# Designing an antibody Fv against a Clostridium copper chaperone

Target, a copper chaperone from Clostridium: MRSVIKVLELKNASDVVTIKKAISNKTGVLAIQINIEKREINVVYDDYLLTINDMVDCIEDLGYSIL

Starting Fv, numbered sequentially along each chain: VH: EVQLVESGGGLVQPGGSLRLSCAASGFTFSDYFMNWVRQAPGKGLEWVGEIRNKENDYTTHYAESVKGRFTISRDDSKNSLYLQMNSLKTEDTAVYYCARFTYNISYGFPDFDYESPWGQGTTVTVSS VL: DIVMTQTPLSLSVTPGQPASISCKSSQSISLDPDSSFLNWVLQKPGQSPQRLIYEASKRDSGVPDRFSGSGSGTDFTLKISRVEAEDVGVYYCMQEADGYTFGQGTKLEIK

Here is the predicted structure of the unmutated complex.
Amino acid sequence: MRSVIKVLELKNASDVVTIKKAISNKTGVLAIQINIEKREINVVYDDYLLTINDMVDCIEDLGYSIL
Amino acid sequence: EVQLVESGGGLVQPGGSLRLSCAASGFTFSDYFMNWVRQAPGKGLEWVGEIRNKENDYTTHYAESVKGRFTISRDDSKNSLYLQMNSLKTEDTAVYYCARFTYNISYGFPDFDYESPWGQGTTVTVSS
Amino acid sequence: DIVMTQTPLSLSVTPGQPASISCKSSQSISLDPDSSFLNWVLQKPGQSPQRLIYEASKRDSGVPDRFSGSGSGTDFTLKISRVEAEDVGVYYCMQEADGYTFGQGTKLEIK
């Protein structure tokens, strides 16, 4: 499963690393790409193990607003 | 083919003004942050400043050495980046490059675009 | 501001021999062990700069595999396993963790 999560703001390398670390450590995440210019988190994941909402909740709990 | 082409360099007196342009082609210019970098004769590279894209409110950041004197702008409809230089000093003498840098990370995506193009540069000489 | 310090500033190498360039940042630019915001840029004589290495160790397309980058935290190294004549120029490290800062450059010459 491939999904794109768009956020309100990604400012710098610290935001990128914070999100990458939190999402990449979840069981079922196979690939991640974060683009600051587009404010997008692209994820490939096993949807038997993980839902898009699990990742959205994780990102929101870190303090980022989902669009 | 991705290209960046600077223009507008020349000879100017101290205290004068000059406006540089950078024409972009081969990529969606409006999606990217853009940078100016300079190189004084016989010296190393010095970052001048950044302008972000429309999604990031076109915010700008400057090196301390140019803050208050230089202004970066862009016109996405013309695929163009600009550097307005005011109150020029002899130490501003340099070749000026426009460049595209990227913060982005990718793990497990084999087709990620990692390109970081530089232009060929335009020469500014500040001399009385 | 993050200061980038390169050593040596000049390097003269016999063709076929290895070369090593060190870059040290004033604070960590590896925000975790797997994420380093360090690039290596080469400016060949009479040319504009071009990136060789990104994320400390990843080669750009078309860069020969004799170039390798390594390091994390504050200490980074660019190695050329066998220097060739086309490798002459000035090598810069650049951090992009917090703004952008270049090292002073290392001039590589053939002996």
């Amino acid at each position: 499963m491939r999904s794109v999560i768009k956020v309100l703001e990604l400012k710098n390398a610290s935001d990128v690393v914070t999100i990458k670390k939190a999402i990449s450590n979840k069981t079922g995440v196979l690939a991640i790409q974060i683009n600051i210019e587009k404010r997008e988190i692209n994820v490939v994941y096993d949807d038997y193990l993980l839902t898009i909402n699990d990742m959205v909740d994780c990102i929101e709990d870190l303090g980022y607003s989902i669009l | 083919e991705v290209q960046l082409v600077e223009s507008g360099g020349g000879l100017v007196q101290p205290g004068g003004s000059l406006r540089l342009s950078c024409a972009a082609s081969g990529f969606t210019f409006s999606d990217y942050f853009m940078n100016w970098v300079r190189q004084a004769p016989g010296k190393g590279l010095e970052w001048v400043g950044e302008i972000r894209n429309k999604e990031n409110d076109y915010t700008t950041h400057y090196a301390e050495s140019v803050k208050g004197r230089f202004t970066i702008s862009r016109d996405d409809s013309k695929n163009s980046l600009y550097l307005q230089m005011n109150s020029l000093k002899t130490e501003d003498t340099a070749v000026y490059y426009c460049a595209r840098f990227t913060y982005n990370i990718s793990y497990g995506f084999p087709d990620f675009d990692y390109e970081s193009p530089w232009g060929q540069g335009t020469t500014v000489t500040v001399s009385s | 501001d993050i200061v980038m310090t390169q050593t040596p500033l000049s390097l003269s190498v016999t063709p076929g021999q290895p070369a090593s360039i060190s870059c040290k940042s004033s604070q960590s630019i590896s925000l975790d062990p797997d994420s380093s915001f360090l690039n290596w840029v080469l400016q060949k004589p009479g040319q504009s700069p071009q990136r060789l290495i990104y994320e400390a160790s990843k080669r750009d397309s078309g860069v020969p595999d004799r170039f390798s980058g390594s390091g994390s935290g504050t200490d980074f190294t660019l190695k050329i396993s066998r220097v060739e004549a086309e490798d002459v120029g000035v090598y810069y490290c650049m951090q992009e963790a917090d703004g952008y800062t270049f090292g002073q450059g290392t001039k590589l010459e053939i002996k």

All structures and binding changes here are computed predictions, not experimental observations.

## Step 1: VH D31E and F109N

VH Asp31 only grazes target Glu37 and Lys38, while VH Phe109 rests against target Arg2, Ala31, Ile32, Gln33, Asn42 and Val44. With both edits, would you expect a stronger or weaker binder?

Weaker, by prediction, so the starting design stays. VH Glu31 remains peripheral, and VH Asn109 merely brushes target Leu30 and Ala31. A small polar amide probably cannot replace a ring covering this largely nonpolar patch.

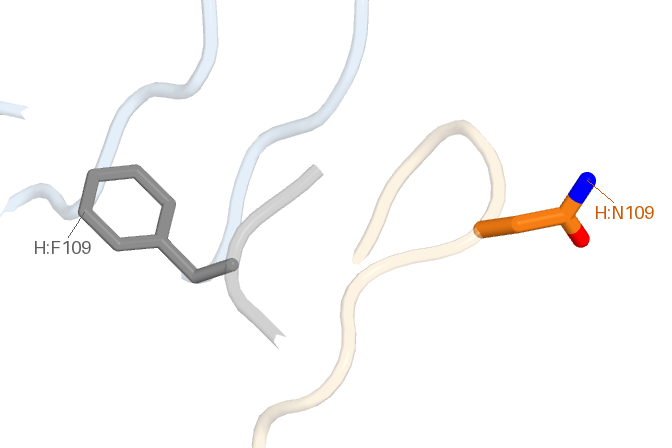
VH F109N with the old binder laid onto the new pose, old side chain gray and new orange; target residues, blue in close-ups, are too distant to appear here. The close-ups each come from a single predicted structure, whose polar contacts are dashed; a bond that most other predictions lack is treated as absent in the text.

## Step 2: VH F109N and VL S35Y

VH Phe109 covers the target's strands around Ala31, and VL Ser35 touches target Val17 on a helix. Would binding suffer?

Yes, it is predicted to suffer, and neither edit is kept. VL Tyr35 retains target Val17 and adds packing and a hydrogen bond with Lys20, but VH Ile105 loses that lysine and VH Asn109 hardly reaches the target. Losing the VH ring seems to outweigh any gain.

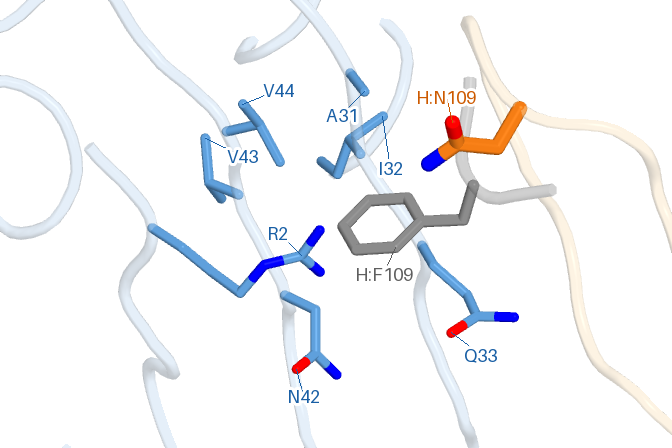
VH F109N with target Arg2, Ala31 to Gln33 and Asn42 to Val44.

## Step 3: VH E55W, N104H and S106Y

VH Glu55 forms salt bridges with target Lys6 and Arg39. VH Asn104 touches target Asn35 and hydrogen-bonds to the Ile36 backbone, while VH Ser106 lies against target Gln33. How would you rate these edits?

Very harmful to predicted binding; all are dropped. VH Trp55 leans on target Arg39 without the salt bridges, VH His104 bonds to target Asn35, and VH Tyr106 leaves target Gln33. Lost charge pairing and excess bulk beside the strand may both contribute.

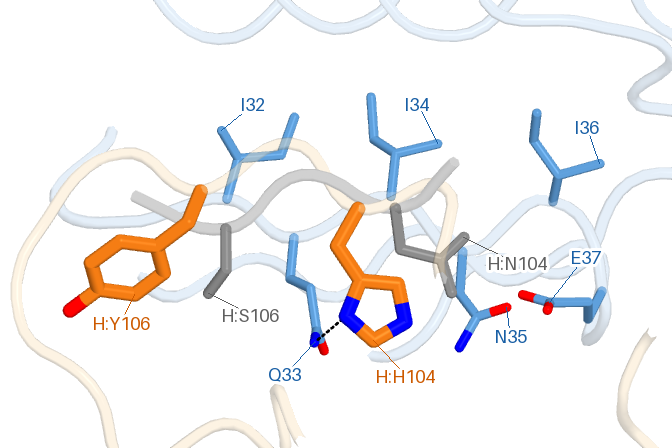
VH N104H and S106Y with target Ile32 to Glu37.

## Step 4: VH Y32H and I105V

VH Tyr32 scarcely reaches target Glu37. VH Ile105 nestles against target Val16, Lys20 and Ile34, pairing backbones with the last. Would this variant hurt the binder's grip?

No, the modelled grip improves, and both edits carry forward. VH His32 contacts target Glu37 and hydrogen-bonds to it. VH Val105 keeps target Val16 and the backbone pairing. A well-placed donor for the carboxylate plausibly explains the gain, though neither edit is tested alone.

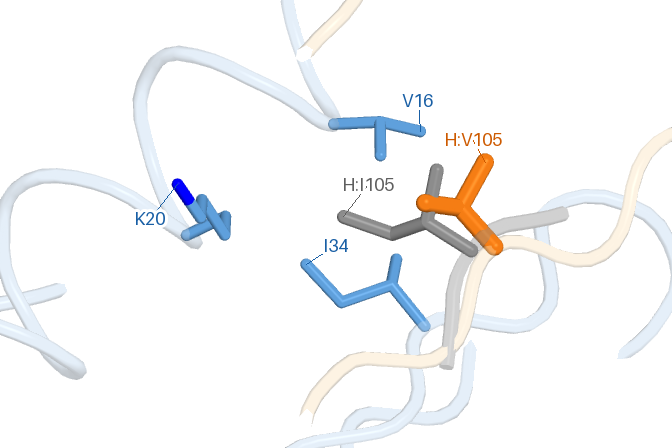
VH I105V with target Val16, Lys20 and Ile34.

## Step 5: VH R52Y and VL F37I

VH Arg52 hydrogen-bonds to the backbone of target Lys11, and VL Phe37 spans target Ala13 and Val17. Is binding preserved, improved or reduced?

Reduced, in the prediction, so the step 4 design stays. VH Tyr52 has no lasting target contact, and VL Ile37 reaches only target Ala13. Arginine's long donor arm and phenylalanine's span across a helical turn may both be missed.

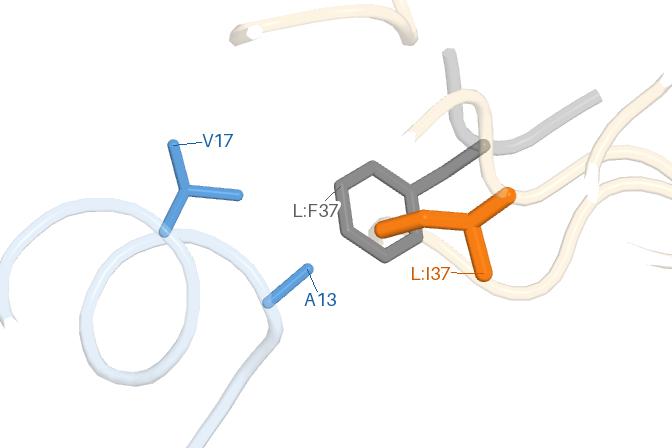
VL F37I with target Ala13 and Val17.

## Step 6: VH E55D, VL D34I and VL F37H

VH Glu55 pairs with target Lys6 and Arg39 and now touches Lys38. VL Asp34 skims target Lys20, and VL Phe37 covers target Ala13 and Val17. Would you call the edited binder stronger or weaker?

Weaker, as computed, and the edits are discarded. VH Asp55 keeps both salt bridges but loses target Lys38, VL Ile34 makes no steady contact, and VL His37 loses target Val17. Thinner packing is a likely cause.

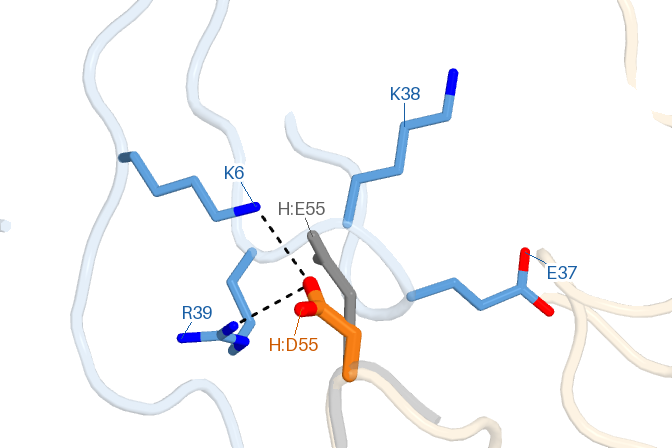
VH E55D with target Lys6, Glu37, Lys38 and Arg39.

## Step 7: VH E55Y, N56H and F109M

VH Glu55 bridges target Lys6 and Arg39, and VH Asn56 bonds to the backbone of target Glu37. In the best design so far, VH Phe109 rests only on target Ala31. Would these edits cost any binding?

No, predicted binding improves, and all three are kept. VH Tyr55 gives up the salt bridges but retains target Lys38 and a backbone hydrogen bond with Arg39. VH His56 bonds to the backbone of target Ile36 and lies against Glu37 and Arg39. VH Met109 covers target Ala31 to Gln33, and VH Ser106 gains a hydrogen bond to that glutamine. A closer fit from histidine and flexible, nonpolar methionine may outweigh the lost charge.

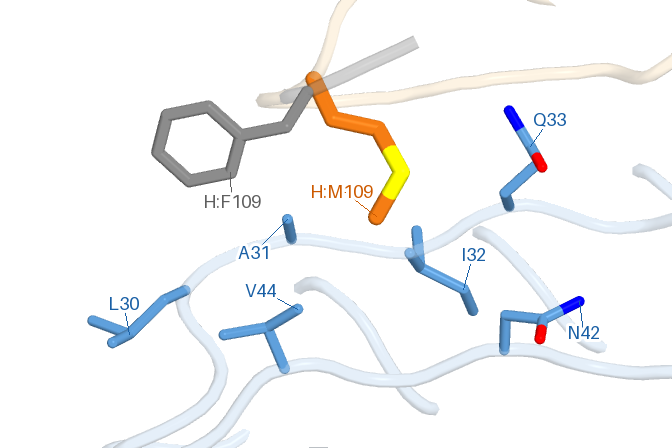
VH F109M with target Leu30 to Gln33, Asn42 and Val44.

## Step 8: VH S106E and VL F37Y

VH Ser106 hydrogen-bonds to target Gln33, and VL Phe37 sits on target Ala13 and Val17. How would you rate this pair?

Severely harmful, the prediction says, so the step 7 design stays. VL Tyr37 keeps both contacts, but VH Glu106 loses serine's bond, and VH Asn104 loses one to target Asn35. A long, charged side chain probably fits poorly beside the strand, though the added VL hydroxyl could also cost something.

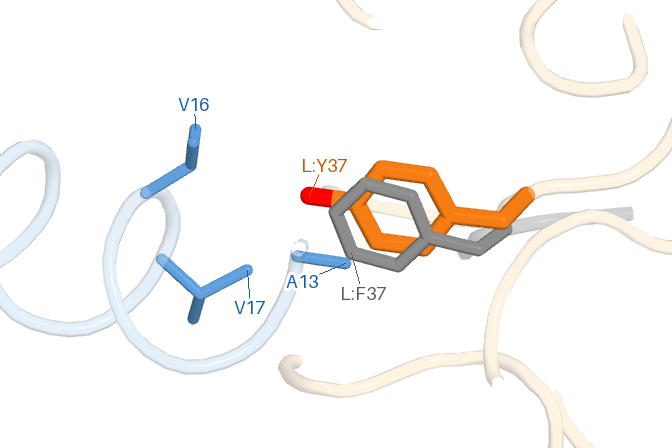
VL F37Y with target Ala13, Val16 and Val17.

## Step 9: VH N53Y and V105A

VH Asn53 bonds to the backbone of target Glu37. VH Val105 touches target Val16 and pairs backbones with Ile34. Would this variant loosen the grip?

Yes, expected binding falls sharply, and the edits are rejected. The binder cannot be placed reliably, so its contacts are unknown. Tyrosine might crowd the target loop, while alanine might leave a gap beside the helix.

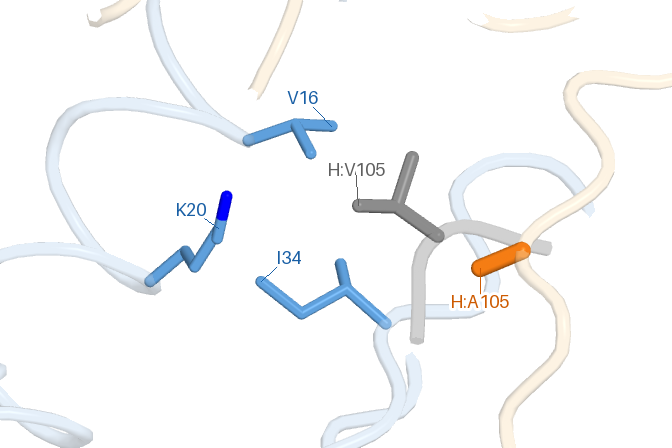
VH V105A, laid onto the earlier design's pose, with target Val16, Lys20 and Ile34.

## Step 10: VH D31E, VH S106T and VL L31Y

VH Asp31 now packs and forms a salt bridge with target Lys38. VH Ser106 bonds to target Gln33, and VL Leu31 touches target Val17. Is binding preserved, improved or reduced?

Predicted binding is reduced, and nothing is kept. VH Glu31 retains only the salt bridge, VL Tyr31 still meets target Val17, and VH Thr106 loses the hydrogen bond. Even one extra methyl group may be awkward there.

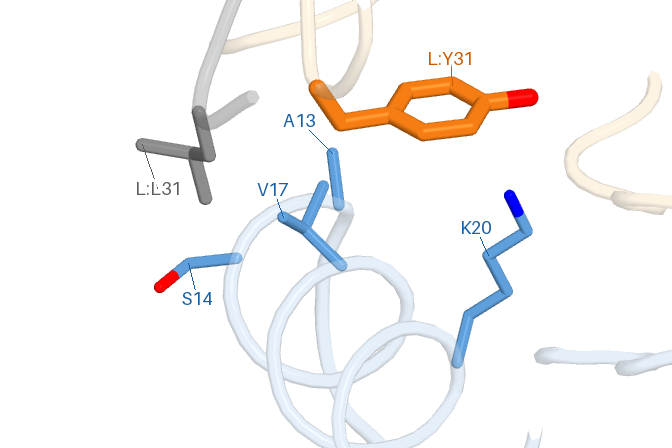
VL L31Y with target Ala13, Ser14, Val17 and Lys20.

## Step 11: VH N104D, VH F112R and VL F37H

VH Asn104 bonds to target Asn35 and, like VH Phe112, touches target Gln33. VL Phe37 covers target Ala13 and Val17. Do these edits give a stronger or weaker binder?

Weaker, as modelled, so they are dropped. VH Asp104 keeps its contacts and VH Arg112 adds a hydrogen bond to target Gln33, but VL His37 again loses target Val17. That loss, or the cost of partly burying new charges, could be responsible.

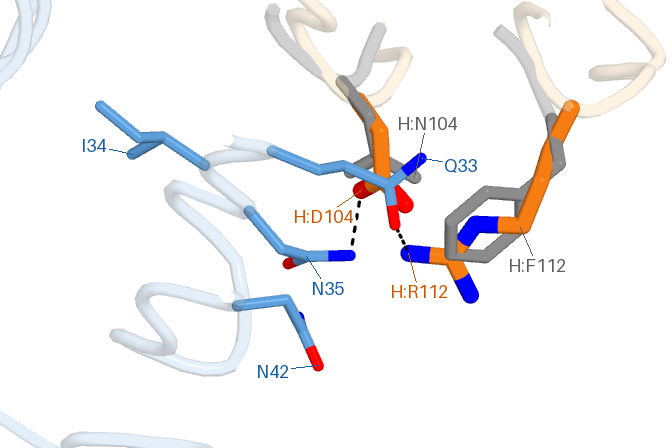
VH N104D and F112R with target Gln33, Ile34, Asn35 and Asn42.

## Step 12: VL L31I and A56L

VL Leu31 lies against target Val17, while VL Ala56 has no steady target contact. Would binding suffer?

No, it is predicted to improve, making this the best design so far. VL Ile31 only brushes target Val17 and Lys20, VL Leu56 still lacks a steady contact, and VH Ser106 gains packing against target Gln33. These contacts do not clearly explain the gain.

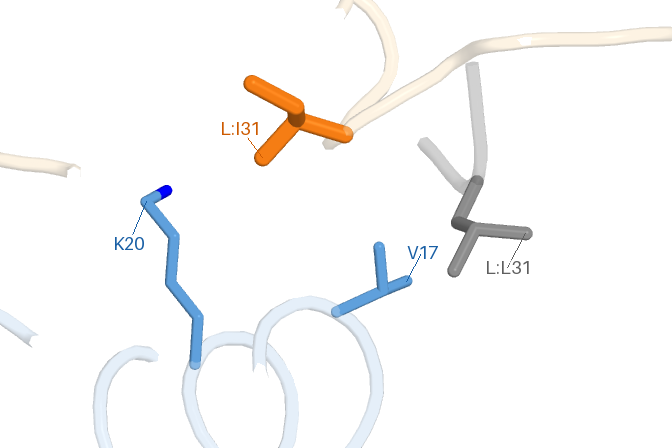
VL L31I, with the old binder laid onto the new pose, beside target Val17 and Lys20.

## Step 13: VH H56Q, VH G108L and VL I31D

VH His56 now touches target Lys11, Glu37 and Arg39, bonding to Arg39 and the Ile36 and Glu37 backbones. VH Gly108 grazes target Leu30 and Ala31, and VL Ile31 grazes target Val17 and Lys20. How would you rate this set?

Very harmful to computed binding, and it is discarded. VH Gln56 keeps target Lys11 and bonds to the Leu10 backbone, abandoning its other partners. VH Leu108 meets target Ala31, while VL Asp31 just reaches target Lys21. Losing histidine's network is a plausible cause.

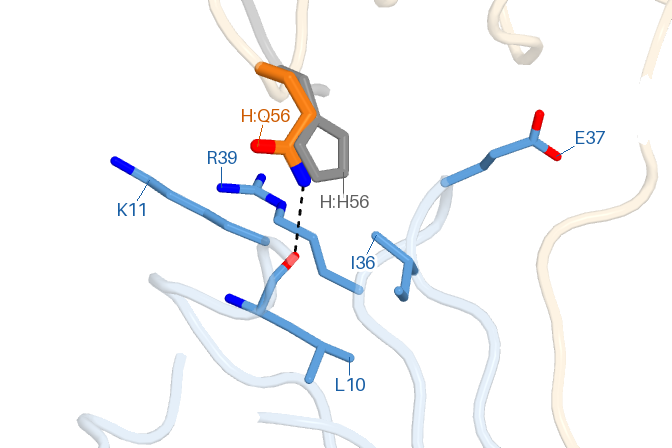
VH H56Q with target Leu10, Lys11, Ile36, Glu37 and Arg39.

## Step 14: VH H32R, Y107L and G108M

VH His32 bonds to target Glu37, VH Tyr107 pairs backbones with target Ile32, and VH Gly108 skims target Leu30 and Ala31. Would this variant hurt the grip?

No, predicted binding holds about steady, and the step 12 design stays. VH Arg32 forms a salt bridge with target Glu37, VH Leu107 keeps the pairing and packs against target Ile32, and VH Met108 touches target Ala31. The replacements seem to do the existing jobs about as well.

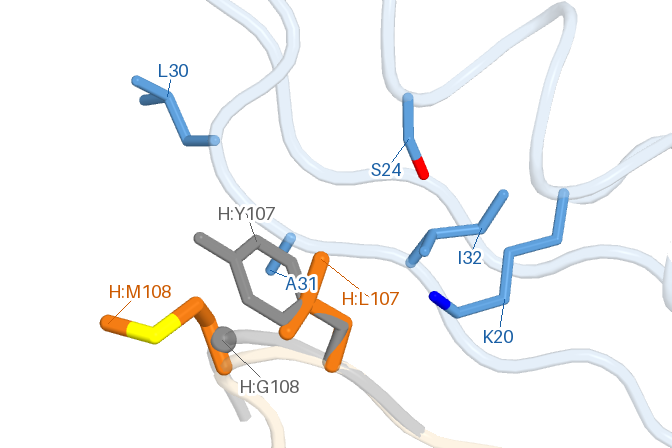
VH Y107L and G108M with target Lys20, Ser24 and Leu30 to Ile32.

## Step 15: VH R52Y and Y107E

VH Arg52 bonds to the backbone of target Lys11, and VH Tyr107 to that of target Ile32. Is binding preserved, improved or reduced?

Reduced, by prediction, so neither edit survives. VH Glu107 keeps its backbone bond and gains a salt bridge with target Lys20, but VH Tyr52 loses its bond, and some packing elsewhere disappears. This second setback with VH R52Y suggests that the arginine matters.

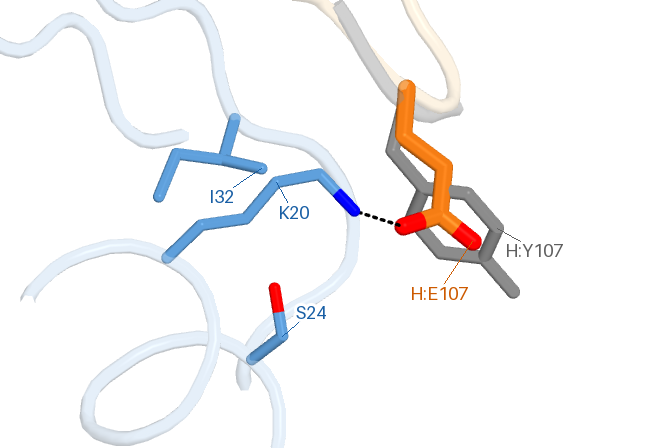
VH Y107E with target Lys20, Ser24 and Ile32.

## Step 16: VH H56F, VH S106Q and VL A97K

VH His56 bonds to target Ile36, Glu37 and Arg39, and VH Ser106 to target Gln33. VL Ala97 hardly meets target Ala13. Would the result bind more strongly or more weakly?

Far more weakly, as computed, and the edits are dropped. VH Phe56 and VH Gln106 still pack against the target but lose their hydrogen bonds, while VL Lys97 stays peripheral. Packing alone apparently cannot replace these polar links.

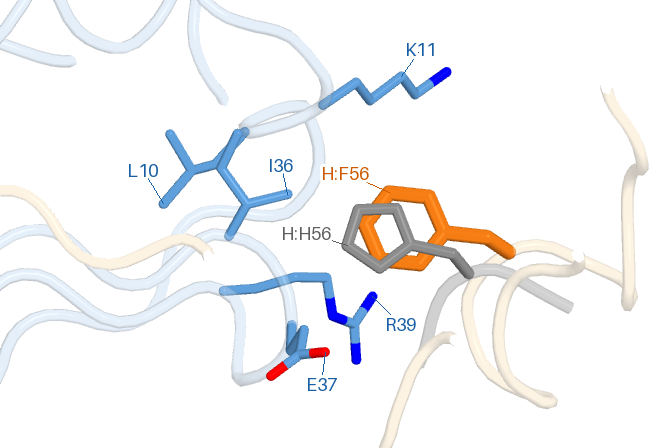
VH H56F with target Leu10, Lys11, Ile36, Glu37 and Arg39.

## Step 17: VH N53Y, VH N104Y and VL I31L

VH Asn53 bonds to the backbone of target Glu37. VH Asn104 touches target Gln33 and bonds to Asn35, and VL Ile31 brushes target Val17 and Lys20. Would binding suffer?

Yes, it is predicted to suffer badly, and nothing carries forward. No dependable pose emerges. Step 9 shares both this result and VH N53Y, which casts suspicion on that bulky ring without isolating it.

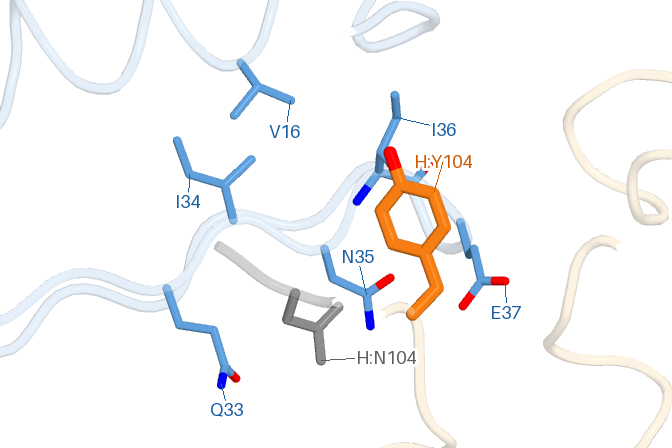
VH N104Y, laid onto the earlier design's pose, with target Val16 and Gln33 to Glu37.

## Step 18: VH Y107F, VL I31L and VL A97L

VH Tyr107 pairs backbones with target Ile32. VL Ile31 skims target Val17 and Lys20, and VL Ala97 skims target Ala13. How would you rate these edits?

Very harmful to modelled binding; all are rejected. VH Phe107 keeps the pairing, VL Leu31 rests on target Val17, and VL Leu97 remains marginal. VH Asn104 loses target Gln33 and VL Phe37 loses target Val16, while VL Ser35 gains a bond to target Lys20. Such modest shifts leave the large drop unexplained.

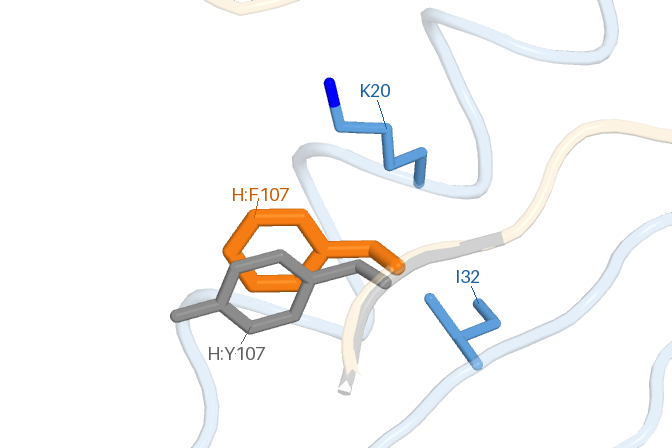
VH Y107F with target Lys20 and Ile32.

## The best design

The step 12 design is best overall, with far better predicted binding than the start and a confidently modelled interface. It carries VH Y32H, E55Y, N56H, I105V and F109M, plus VL L31I and A56L.

Its sequence: VH: EVQLVESGGGLVQPGGSLRLSCAASGFTFSDHFMNWVRQAPGKGLEWVGEIRNKYHDYTTHYAESVKGRFTISRDDSKNSLYLQMNSLKTEDTAVYYCARFTYNVSYGMPDFDYESPWGQGTTVTVSS VL: DIVMTQTPLSLSVTPGQPASISCKSSQSISIDPDSSFLNWVLQKPGQSPQRLIYELSKRDSGVPDRFSGSGSGTDFTLKISRVEAEDVGVYYCMQEADGYTFGQGTKLEIK

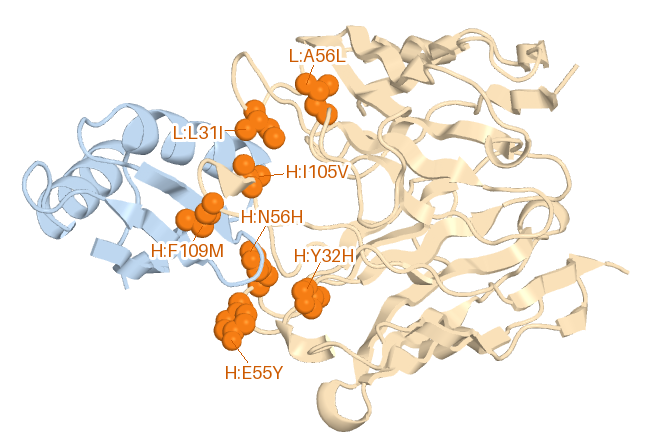
The final complex, target pale blue and binder pale orange, with side chains that differ from the start as orange spheres.

## What this target wants

Because edits always come in groups, single-position preferences are inferences.

Along the target's Ala31 to Asn35 strand, the predictions favor backbone pairing through VH Val105 and Tyr107, compact hydrogen-bonding side chains at VH Asn104 and Ser106, and nonpolar cover from VH Met109 and Phe112.

Around target Lys11 and Ile36 to Arg39, they favor hydrogen bonds from VH Arg52, Asn53 and His56. Histidine or arginine at VH 32 suits target Glu37, and VH Asp31 complements target Lys38. Salt bridges from VH 55 appear dispensable.

On the target's helix, they favor VL Phe37 across target Ala13, Val16 and Val17, with VL Asp32 paired to target Lys20.

The predictions discourage enlarging VH Ser106, replacing VH His56 or VL Phe37, putting tyrosine at VH 52 or 53, and putting asparagine at VH 109.